# Nanobody variants against Spiroplasma holo-[acyl-carrier-protein] synthase

The starting design is a nanobody (VHH) that rests all three CDR loops on a largely helical surface of holo-[acyl-carrier-protein] synthase from Spiroplasma. The structures and binding effects described here are computed, so they are plausible estimates rather than measurements.

Target sequence: MKNVGIDIIEINRMQLKPEFIKRYLSQEEWKEFQTLATEFSKKQFLASKWALKEAIYKALPSEHLVFDQINITENEYGQPTVKIKDYQISLSLSHNQTNVVAIAICH

Starting nanobody: EVQLVESGGGLVQPGGSLTLSCAASGFTFEFYNMAWYRQAPGKKRELVAGITPFWSTLYADSVKGRFTISRDNAKNSVYLQMNSLRAEDTAVYYCAASEGSLSKLRTTADYWGQGTLVTVSS

The predicted pose of the binder on its target:
């Protein structure tokens, strides 16, 4: 099934409560989050991960994915990547000062 | 125990407006997506609108531009402003809550209210 998911998130709306964050970040993403220095970089990171995971969910609706079990990493070019079963998934992300936009394409 | 209590339903003429409210308790409201569903007689329950903890929204195509979902985390409440009401908007409206993807609401929710009746009739 070929599917595309897209999502947009307002950066300033992100909550920085650990008990909320851990509900949707993977363990590796939580470790990376803890290295960030500023409130803005933390909120941008969270918005990015949520937007990507929502886009992935929309691209793979039959999988009923759980966000904290999705681990998004970066390849050598700095592009977001994800590994879910044998799916071929392309991810892209863009942002400005207020919003993050994410797209996921399942081939 | 989780409770979602809807109010604000009633009888209204076509073109009129209503505001539905839903008071939530028994869970950490600010972590949940909130939604409104409706079920007309003889029809399946359908998603009307949803809102994430970050105020991202989705709307059914049939209500876009007419309905607005909003939330007040301080009052543990979610609202549906319904404008330009039509006869086909007649239904029982249900408040619902779910964790995770906003898109998950298109298939299911974790918690449900009892519903409030909206009748649009001339």
């Amino acid at each position: 099934m070929k599917n595309v998911g897209i999502d947009i998130i307002e950066i300033n709306r992100m909550q920085l409560k650990p008990e909320f964050i851990k509900r949707y970040l993977s363990q590796e993403e939580w470790k990376e989050f803890q290295t960030l220095a500023t409130e803005f970089s933390k909120k941008q990171f969270l918005a990015s991960k949520w937007a990507l995971k929502e886009a992935i969910y929309k691209a793979l609706p039959s999988e009923h994915l759980v966000f904290d079990q999705i681990n998004i990493t970066e390849n050598e070019y700095g592009q977001p990547t994800v590994k879910i079963k044998d799916y071929q998934i392309s991810l892209s992300l863009s942002h400005n000062q207020t919003n993050v936009v994410a797209i996921a394409i399942c081939h | 125990e989780v409770q979602l209590v809807e109010s604000g339903g009633g009888l209204v003429q076509p073109g009129g407006s209503l505001t539905l409210s839903c008071a939530a308790s028994g869970f950490t409201f600010e972590f949940y997506n909130m939604a409104w569903y409706r079920q007309a007689p003889g029809k399946k329950r359908e998603l009307v609108a949803g809102i994430t903890p970050f105020w991202s929204t989705l709307y059914a195509d049939s209500v876009k531009g007419r309905f607005t979902i909003s939330r007040d985390n301080a009052k543990n409440s979610v609202y549906l402003q319904m404008n330009s009401l039509r006869a086909e908007d007649t239904a029982v409206y249900y408040c619902a809550a779910s964790e995770g993807s906003l898109s998950k609401l298109r298939t299911t929710a974790d918690y449900w209210g009892q519903g409030t009746l909206v009748t649009v009739s001339s």

Numbering runs sequentially along each chain and follows no antibody scheme. In CDR1, binder Glu30 forms a salt bridge with target Lys17, while binder Phe31 lies against target Glu19, Phe20 and Arg23. In CDR2, binder Phe54 sits among target Arg13, Met14, Phe20 and Trp50. In CDR3, binder Glu99 pairs with target Arg23, and binder Ser101, Leu102 and Ser103 hydrogen-bond to target Glu54.

Each design is made from, and compared with, the current lead, which is initially this nanobody. Mutations are kept only when predicted binding improves.

## p.Glu99Asp

Binder Glu99 forms a salt bridge with target Arg23. Shortening it to aspartate is predicted to leave binding about the same, and the mutation is not kept. Asp99 preserves the bridge, and binder Tyr32 gains packing and a hydrogen bond with the same arginine. Either acid appears to reach its partner.

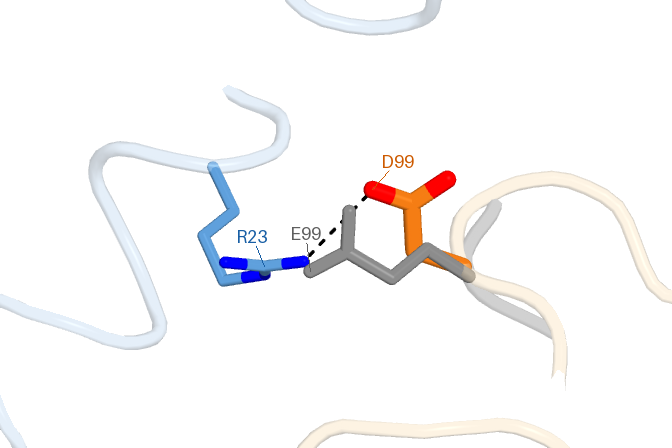
The p.Glu99Asp site is shown beside target Arg23, with the old side chain gray, the new one orange and the target blue. The close-ups each come from a single predicted structure, whose polar contacts are dashed; some don't hold up in repeat predictions, and the text doesn't count them.

## p.Pro53Leu, p.Phe54His and p.Ser103Gly

Binder Pro53 touches target Phe20, binder Phe54 occupies the patch around target Phe20 and Trp50, and binder Ser103 meets target Glu54, Tyr57 and Lys58. Together, the mutations are predicted to destabilize the complex greatly. No reliable pose emerges. Lost hydrophobic packing or altered loop shape could contribute, but the effects cannot be separated.

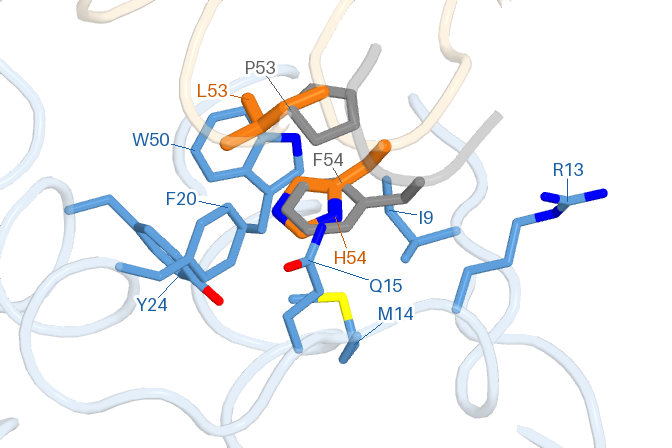
Mutations p.Phe54His and p.Pro53Leu appear with target Arg13, Met14, Phe20 and Trp50.

## p.Leu102Gln

Leu102 in CDR3 makes a backbone hydrogen bond to target Glu54. With glutamine, predicted binding is essentially unchanged, so the current lead stays. The bond persists, and binder Glu99 adds packing against target Arg23. A backbone contact probably depends little on which of these side chains is present.

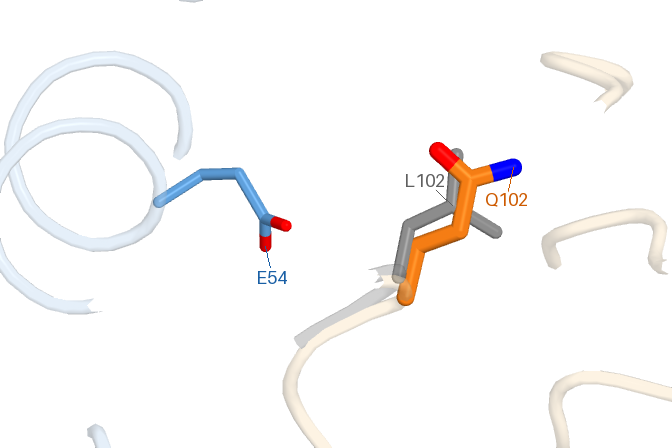
Mutation p.Leu102Gln is shown with target Glu54.

## p.Phe54Tyr

This mutation adds a hydroxyl to the CDR2 ring that contacts target Arg13, Met14, Phe20 and Trp50. It is predicted to weaken binding and is dropped. Tyr54 retains only the contact with target Trp50. The hydroxyl probably fits poorly in this largely nonpolar patch.

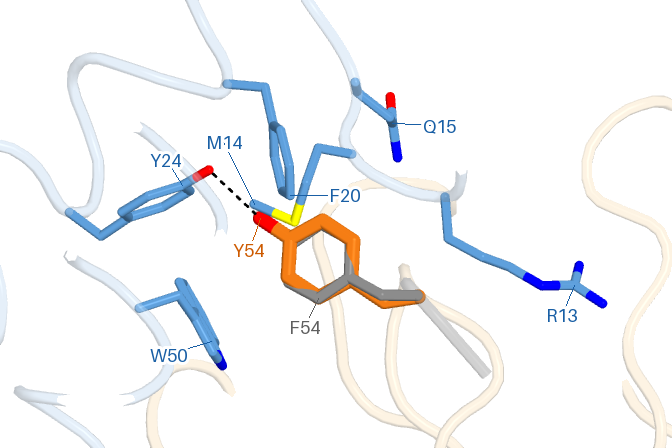
Target Arg13, Met14, Phe20 and Trp50 are drawn around p.Phe54Tyr.

## p.Ser101Arg

Ser101 in CDR3 hydrogen-bonds to target Glu54 and nestles against target Tyr57 and Phe67. Arginine here is predicted to weaken binding severely, and the nanobody cannot be placed with confidence. Although arginine could in principle pair with the target glutamate, it is probably too large for the space.

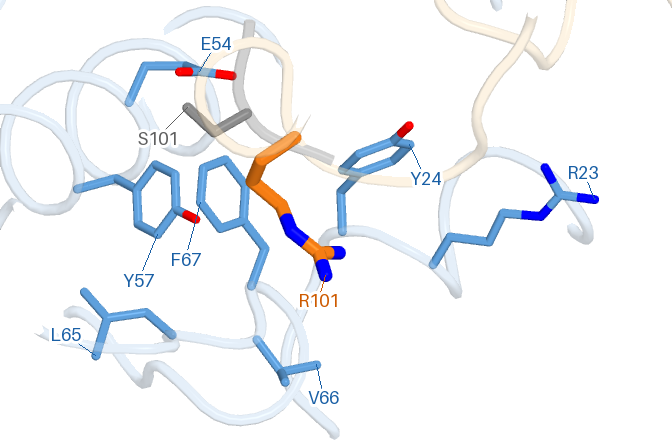
Mutation p.Ser101Arg appears among target Glu54, Tyr57, Leu65 and Phe67.

## p.Ser101Thr

Threonine keeps the hydroxyl of binder Ser101 and adds a methyl group near target Glu54, Tyr57 and Phe67. The mutation is predicted to destabilize the complex sharply and gives no dependable pose. So large an effect from one methyl suggests a tight site, or a loop that cannot accommodate a β-branched residue.

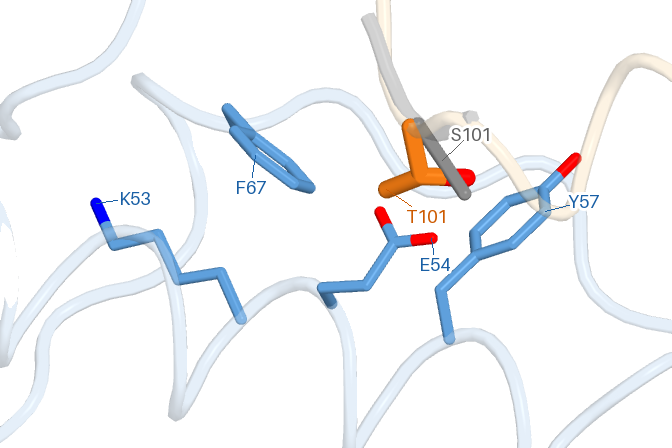
Mutation p.Ser101Thr is drawn with target Lys53, Glu54, Tyr57 and Phe67.

## p.Phe31Tyr, p.Phe54Met and p.Ser101Lys

Binder Phe31 lies on target Glu19, Phe20 and Arg23, binder Phe54 on the hydrophobic patch, and binder Ser101 against target Glu54, Tyr57 and Phe67. The combined mutations are predicted to weaken binding greatly, leaving the new contacts uncertain. Lys101 may crowd its site as arginine seems to, though the other mutations could also matter.

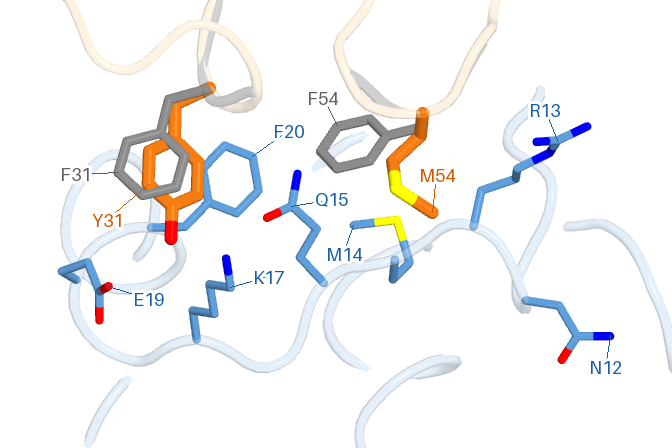
The variant is laid onto the earlier design's pose, showing p.Phe54Met and p.Phe31Tyr near target Met14, Glu19 and Phe20.

## p.Ser103Glu

Ser103 in CDR3 makes backbone and side-chain hydrogen bonds to target Glu54 and leans on target Tyr57 and Lys58. Glutamate is predicted to strengthen binding, and this design becomes the current lead. Glu103 keeps the packing but loses the hydrogen bonds, so the contacts do not readily explain the gain. Its longer side chain may cover the target surface better.

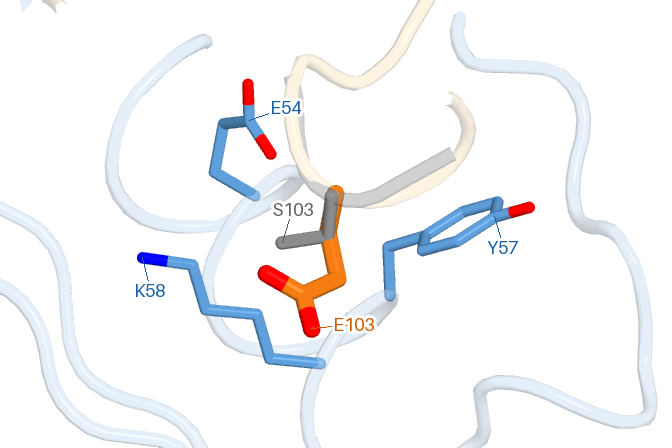
Target Glu54, Tyr57 and Lys58 are shown beside p.Ser103Glu.

## p.Ser101Ala

Alanine removes the hydroxyl from binder Ser101, which bonds to target Glu54 and touches target Tyr57 and Phe67. The mutation is predicted to stabilize the complex and is carried forward. Ala101 still touches both rings, and binder Glu103 gains a backbone hydrogen bond to target Glu54. Small size seems to matter more at position 101 than hydrogen bonding.

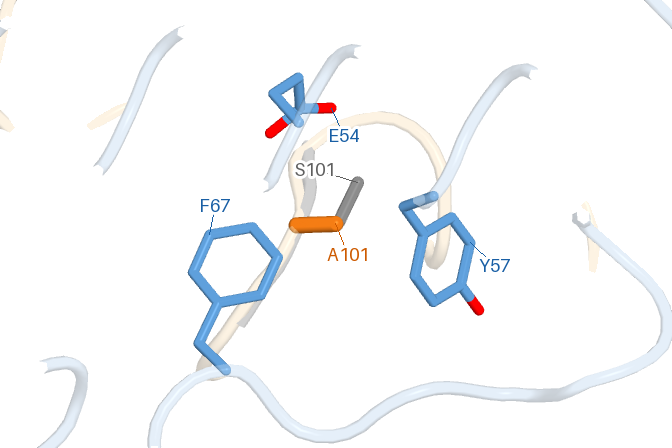
Mutation p.Ser101Ala is shown with target Glu54, Tyr57 and Phe67.

## p.Asn33Tyr

Asn33 in CDR1 only grazes target Trp50. Replacing it with tyrosine is predicted to weaken binding drastically, and no clear binding mode remains. The sparse original contact does not explain this. There may be no room for a ring, or the asparagine may help organize the binder's loops.

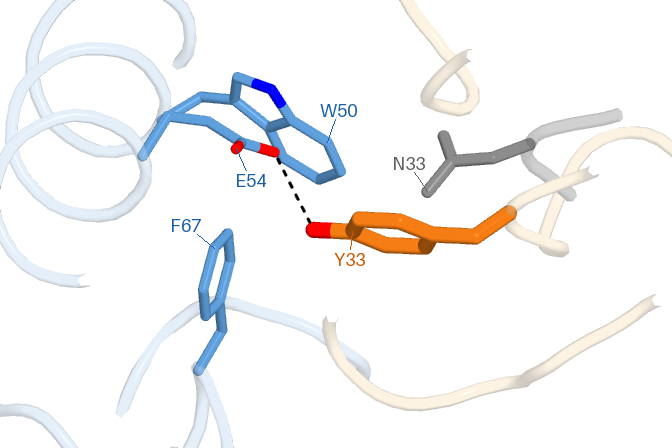
Mutation p.Asn33Tyr appears with target Trp50, Glu54 and Phe67.

## p.Phe31Asp, p.Asn33Pro and p.Trp55Gly

Binder Phe31 now covers target Lys17, Glu19, Phe20 and Arg23, binder Asn33 brushes target Trp50, and binder Trp55 rests on target Arg13. Mutating all three is predicted to destabilize the complex severely. The pose is uncertain. Removing two aromatic side chains while constraining CDR1 with proline plausibly costs both packing and loop shape.

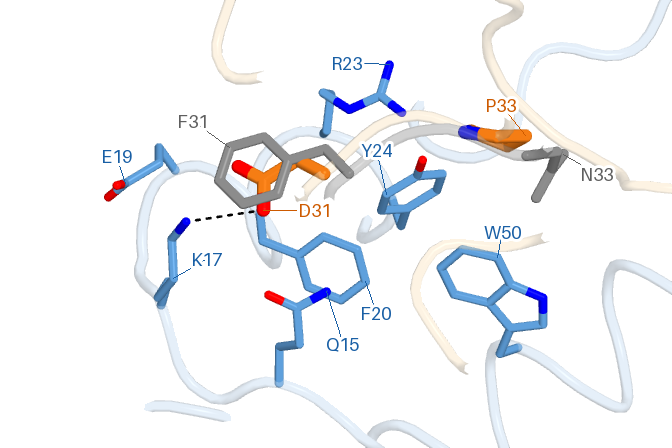
Mutations p.Phe31Asp and p.Asn33Pro are drawn with target Glu19, Phe20, Arg23 and Trp50.

## p.Glu103Ser

Binder Glu103 lies against target Tyr57 and Lys58 and makes a backbone hydrogen bond to target Glu54, whose like charge is close by. Returning to serine is predicted to weaken binding, so Glu103 stays. Ser103 adds a hydrogen bond to target Glu54 but loses contact with target Tyr57. The packing of a longer side chain seems to outweigh both that bond and the relief of repulsion.

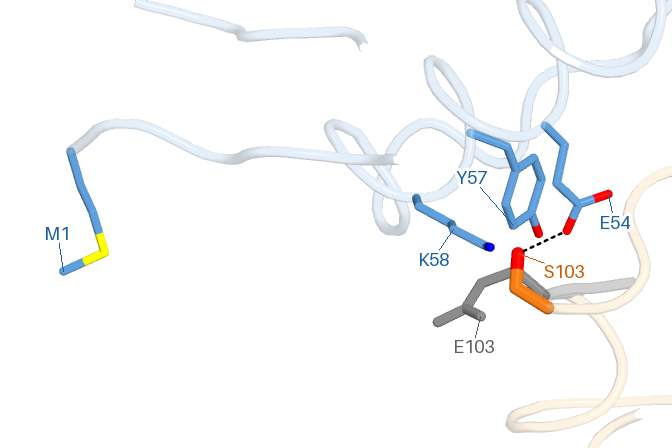
Target Glu54, Tyr57 and Lys58 are drawn near p.Glu103Ser.

## p.Ala101Glu

Binder Ala101 tucks against target Tyr57 and Phe67. Glutamate is predicted to destabilize the complex greatly, with no trustworthy placement of the nanobody. Crowding is again the likely cause, since large residues of either charge fare badly here.

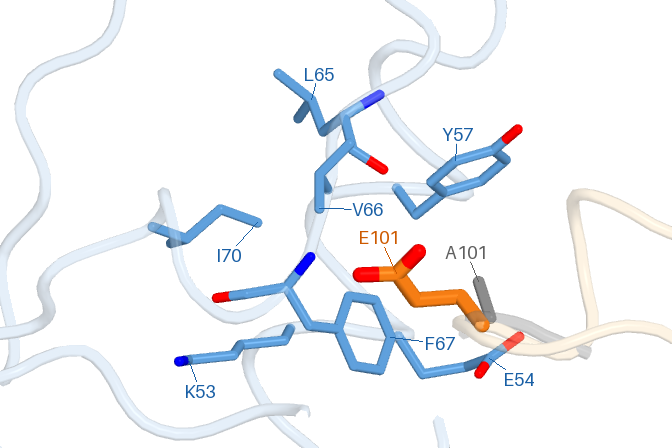
The p.Ala101Glu variant is laid onto the earlier design's pose, with target Glu54, Tyr57 and Phe67.

## p.Phe31Tyr, p.Asn33Gly and p.Phe54Ile

Binder Phe31 and Phe54 both contact target Phe20 and its surroundings, while binder Asn33 skims target Trp50. These mutations are predicted to weaken binding sharply, and no pose is convincing. Reshaping both anchors while loosening CDR1 may spoil the fit, but no single mutation can be blamed.

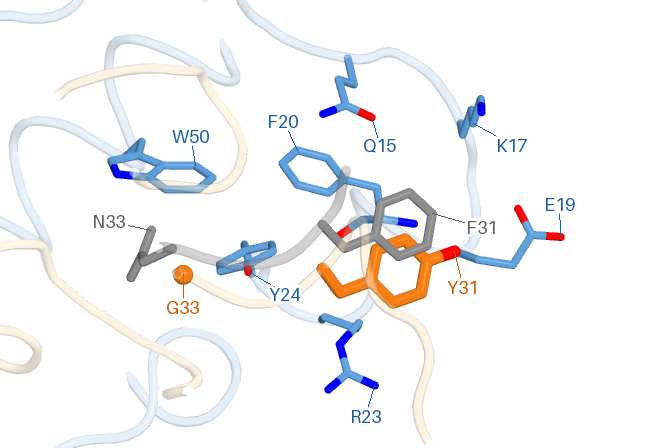
Mutations p.Phe31Tyr and p.Asn33Gly appear with target Glu19, Phe20, Arg23 and Trp50.

## p.Glu99Asp on the current lead

Binder Glu99 still pairs with target Arg23. Aspartate is predicted to have no appreciable effect on the complex and is not adopted. The salt bridge survives, and binder Tyr32 again picks up packing and a hydrogen bond with the arginine. The length of the acid seems to matter little here.

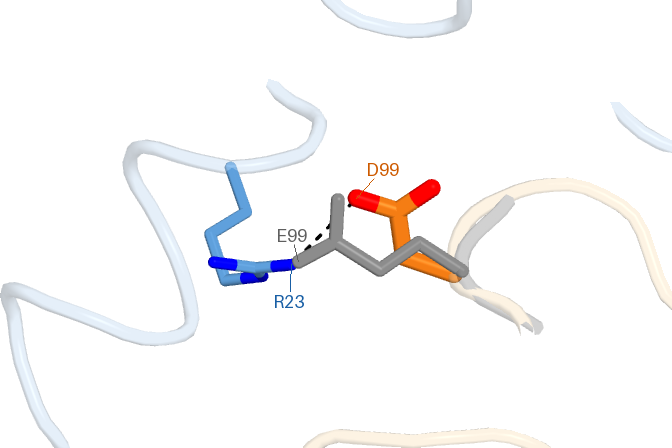
Mutation p.Glu99Asp is drawn beside target Arg23.

## p.Gly100Glu, p.Ala101Tyr and p.Thr107Met

Binder Gly100 lightly contacts target Trp50 and Phe67, binder Ala101 sits against target Tyr57 and Phe67, and binder Thr107 has no consistent target partner. This CDR3 combination is predicted to destabilize the complex severely, leaving its geometry in doubt. Tyrosine probably overfills position 101, although its effect is not isolated.

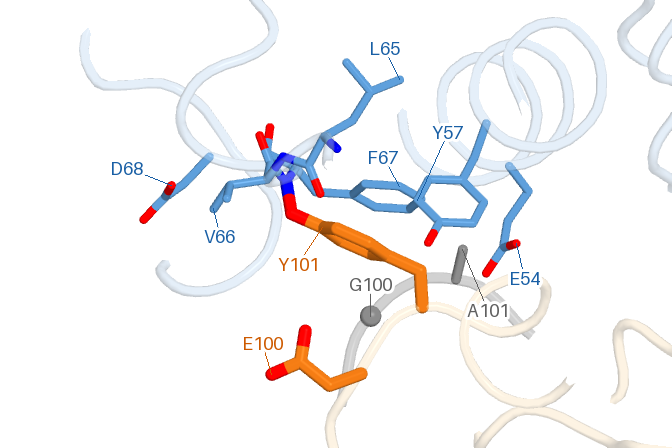
Mutations p.Ala101Tyr and p.Gly100Glu are shown with target Glu54, Tyr57 and Phe67.

## p.Gly100Met, p.Leu102Asn and p.Glu103Lys

Binder Gly100 scarcely reaches target Trp50 and Phe67. Binder Leu102 and Glu103 make backbone hydrogen bonds to target Glu54, and Glu103 also lies on target Tyr57 and Lys58. The three mutations are predicted to strengthen binding, and all enter the current lead.

The pose shifts. Met100 settles among target Phe20, Arg23, Tyr24 and Trp50, and Asn102 hydrogen-bonds to target His64. Lys103 forms a salt bridge with target Glu54, contacts target Tyr57, Leu65 and Phe67, and bonds backbone to backbone with that leucine. Elsewhere, binder Glu30 trades target Gln15 for Phe20, binder Phe54 trades target Arg13 for Tyr24, binder Thr52 reaches target Trp50, and binder Phe31 leaves target Lys17. Filling an aromatic hollow and replacing repulsion with attraction probably help, but the credit belongs to the set.

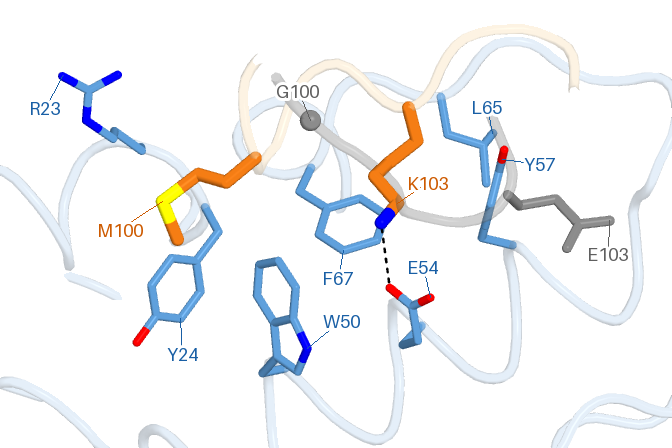
The old binder is laid onto the new pose, showing p.Glu103Lys and p.Gly100Met with target Tyr24, Trp50, Glu54 and Tyr57.

## p.Phe31Ile, p.Phe54Ile and p.Arg106Gly

Binder Phe31 rests on target Glu19, Phe20 and Arg23, and binder Phe54 on target Met14, Phe20, Tyr24 and Trp50. Arg106 in CDR3 hydrogen-bonds to the backbone of target Lys58. Replacing them is predicted to weaken binding greatly, without a reliable pose. Branched isoleucines may substitute poorly for flat rings, and losing the arginine could add to the cost.

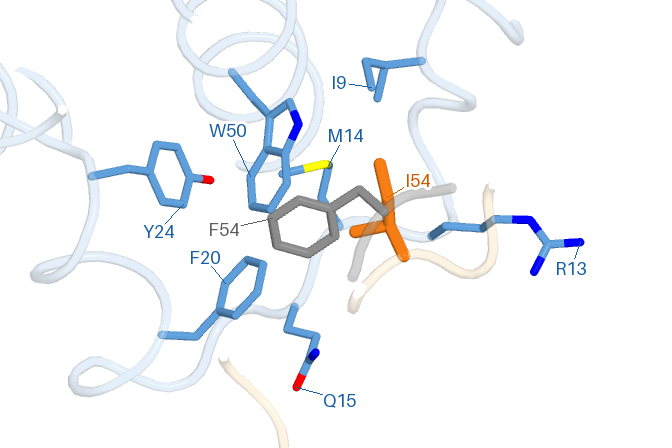
Mutation p.Phe54Ile appears with target Met14, Phe20, Tyr24 and Trp50.

## p.Phe54Asn, p.Lys104Gly and p.Leu105Tyr

Binder Phe54 fills the hydrophobic patch. In CDR3, Lys104 touches target His64 and makes a backbone hydrogen bond to target Tyr57, while Leu105 lies on target Ser62 and Glu63. The mutations are predicted to destabilize the complex greatly and are dropped.

Asn54 keeps target Met14, Phe20 and Trp50 but loses Tyr24. Gly104 hardly reaches target His64, Tyr105 moves to target Tyr57, and binder Glu30 loses target Phe20. A polar amide in a nonpolar patch and a looser hold on the target loop may both contribute.

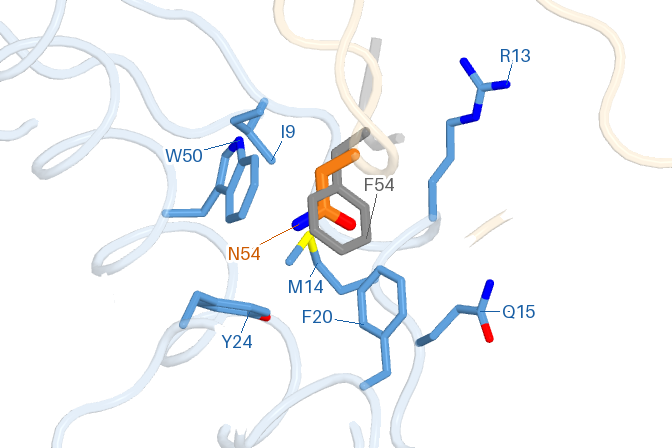
Mutation p.Phe54Asn is shown with target Met14, Phe20, Tyr24 and Trp50.

## The best design overall

The best design carries p.Gly100Met, p.Ser101Ala, p.Leu102Asn and p.Ser103Lys. Together they are predicted to strengthen binding greatly over the start, and the interface is modelled with confidence.

Final nanobody: EVQLVESGGGLVQPGGSLTLSCAASGFTFEFYNMAWYRQAPGKKRELVAGITPFWSTLYADSVKGRFTISRDNAKNSVYLQMNSLRAEDTAVYYCAASEMANKKLRTTADYWGQGTLVTVSS

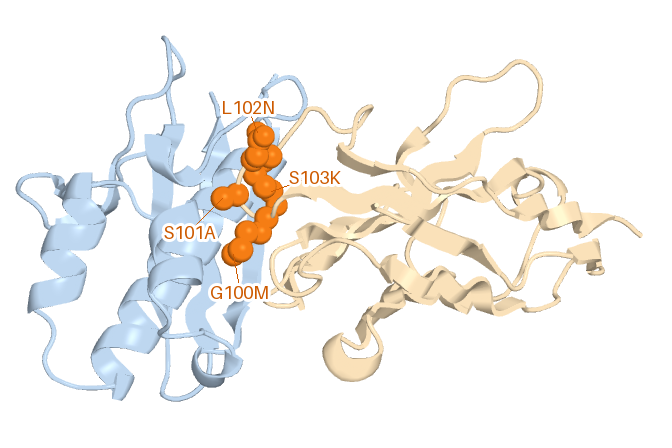
The whole final complex shows the target in pale blue, the binder in pale orange and the side chains that differ from the start as orange spheres.

## What this target wants from a binder

The predictions favor hydrophobic coverage around target Phe20, Tyr24 and Trp50, supplied by binder Phe31, Phe54 and Met100. The evidence is clearest for Phe54, where even tyrosine is worse. In CDR3, they favor a very small residue at 101, preferably alanine, and a long side chain at 103. Lysine there pairs with target Glu54, though it is assessed only together with Met100 and Asn102. Either acid at binder position 99 serves target Arg23.

The predictions disfavor branched or bulky residues at binder position 101, tyrosine at 33, and every tested combination that replaces Phe31 or Phe54. On this surface, they appear to reward close fit more consistently than added hydrogen bonds.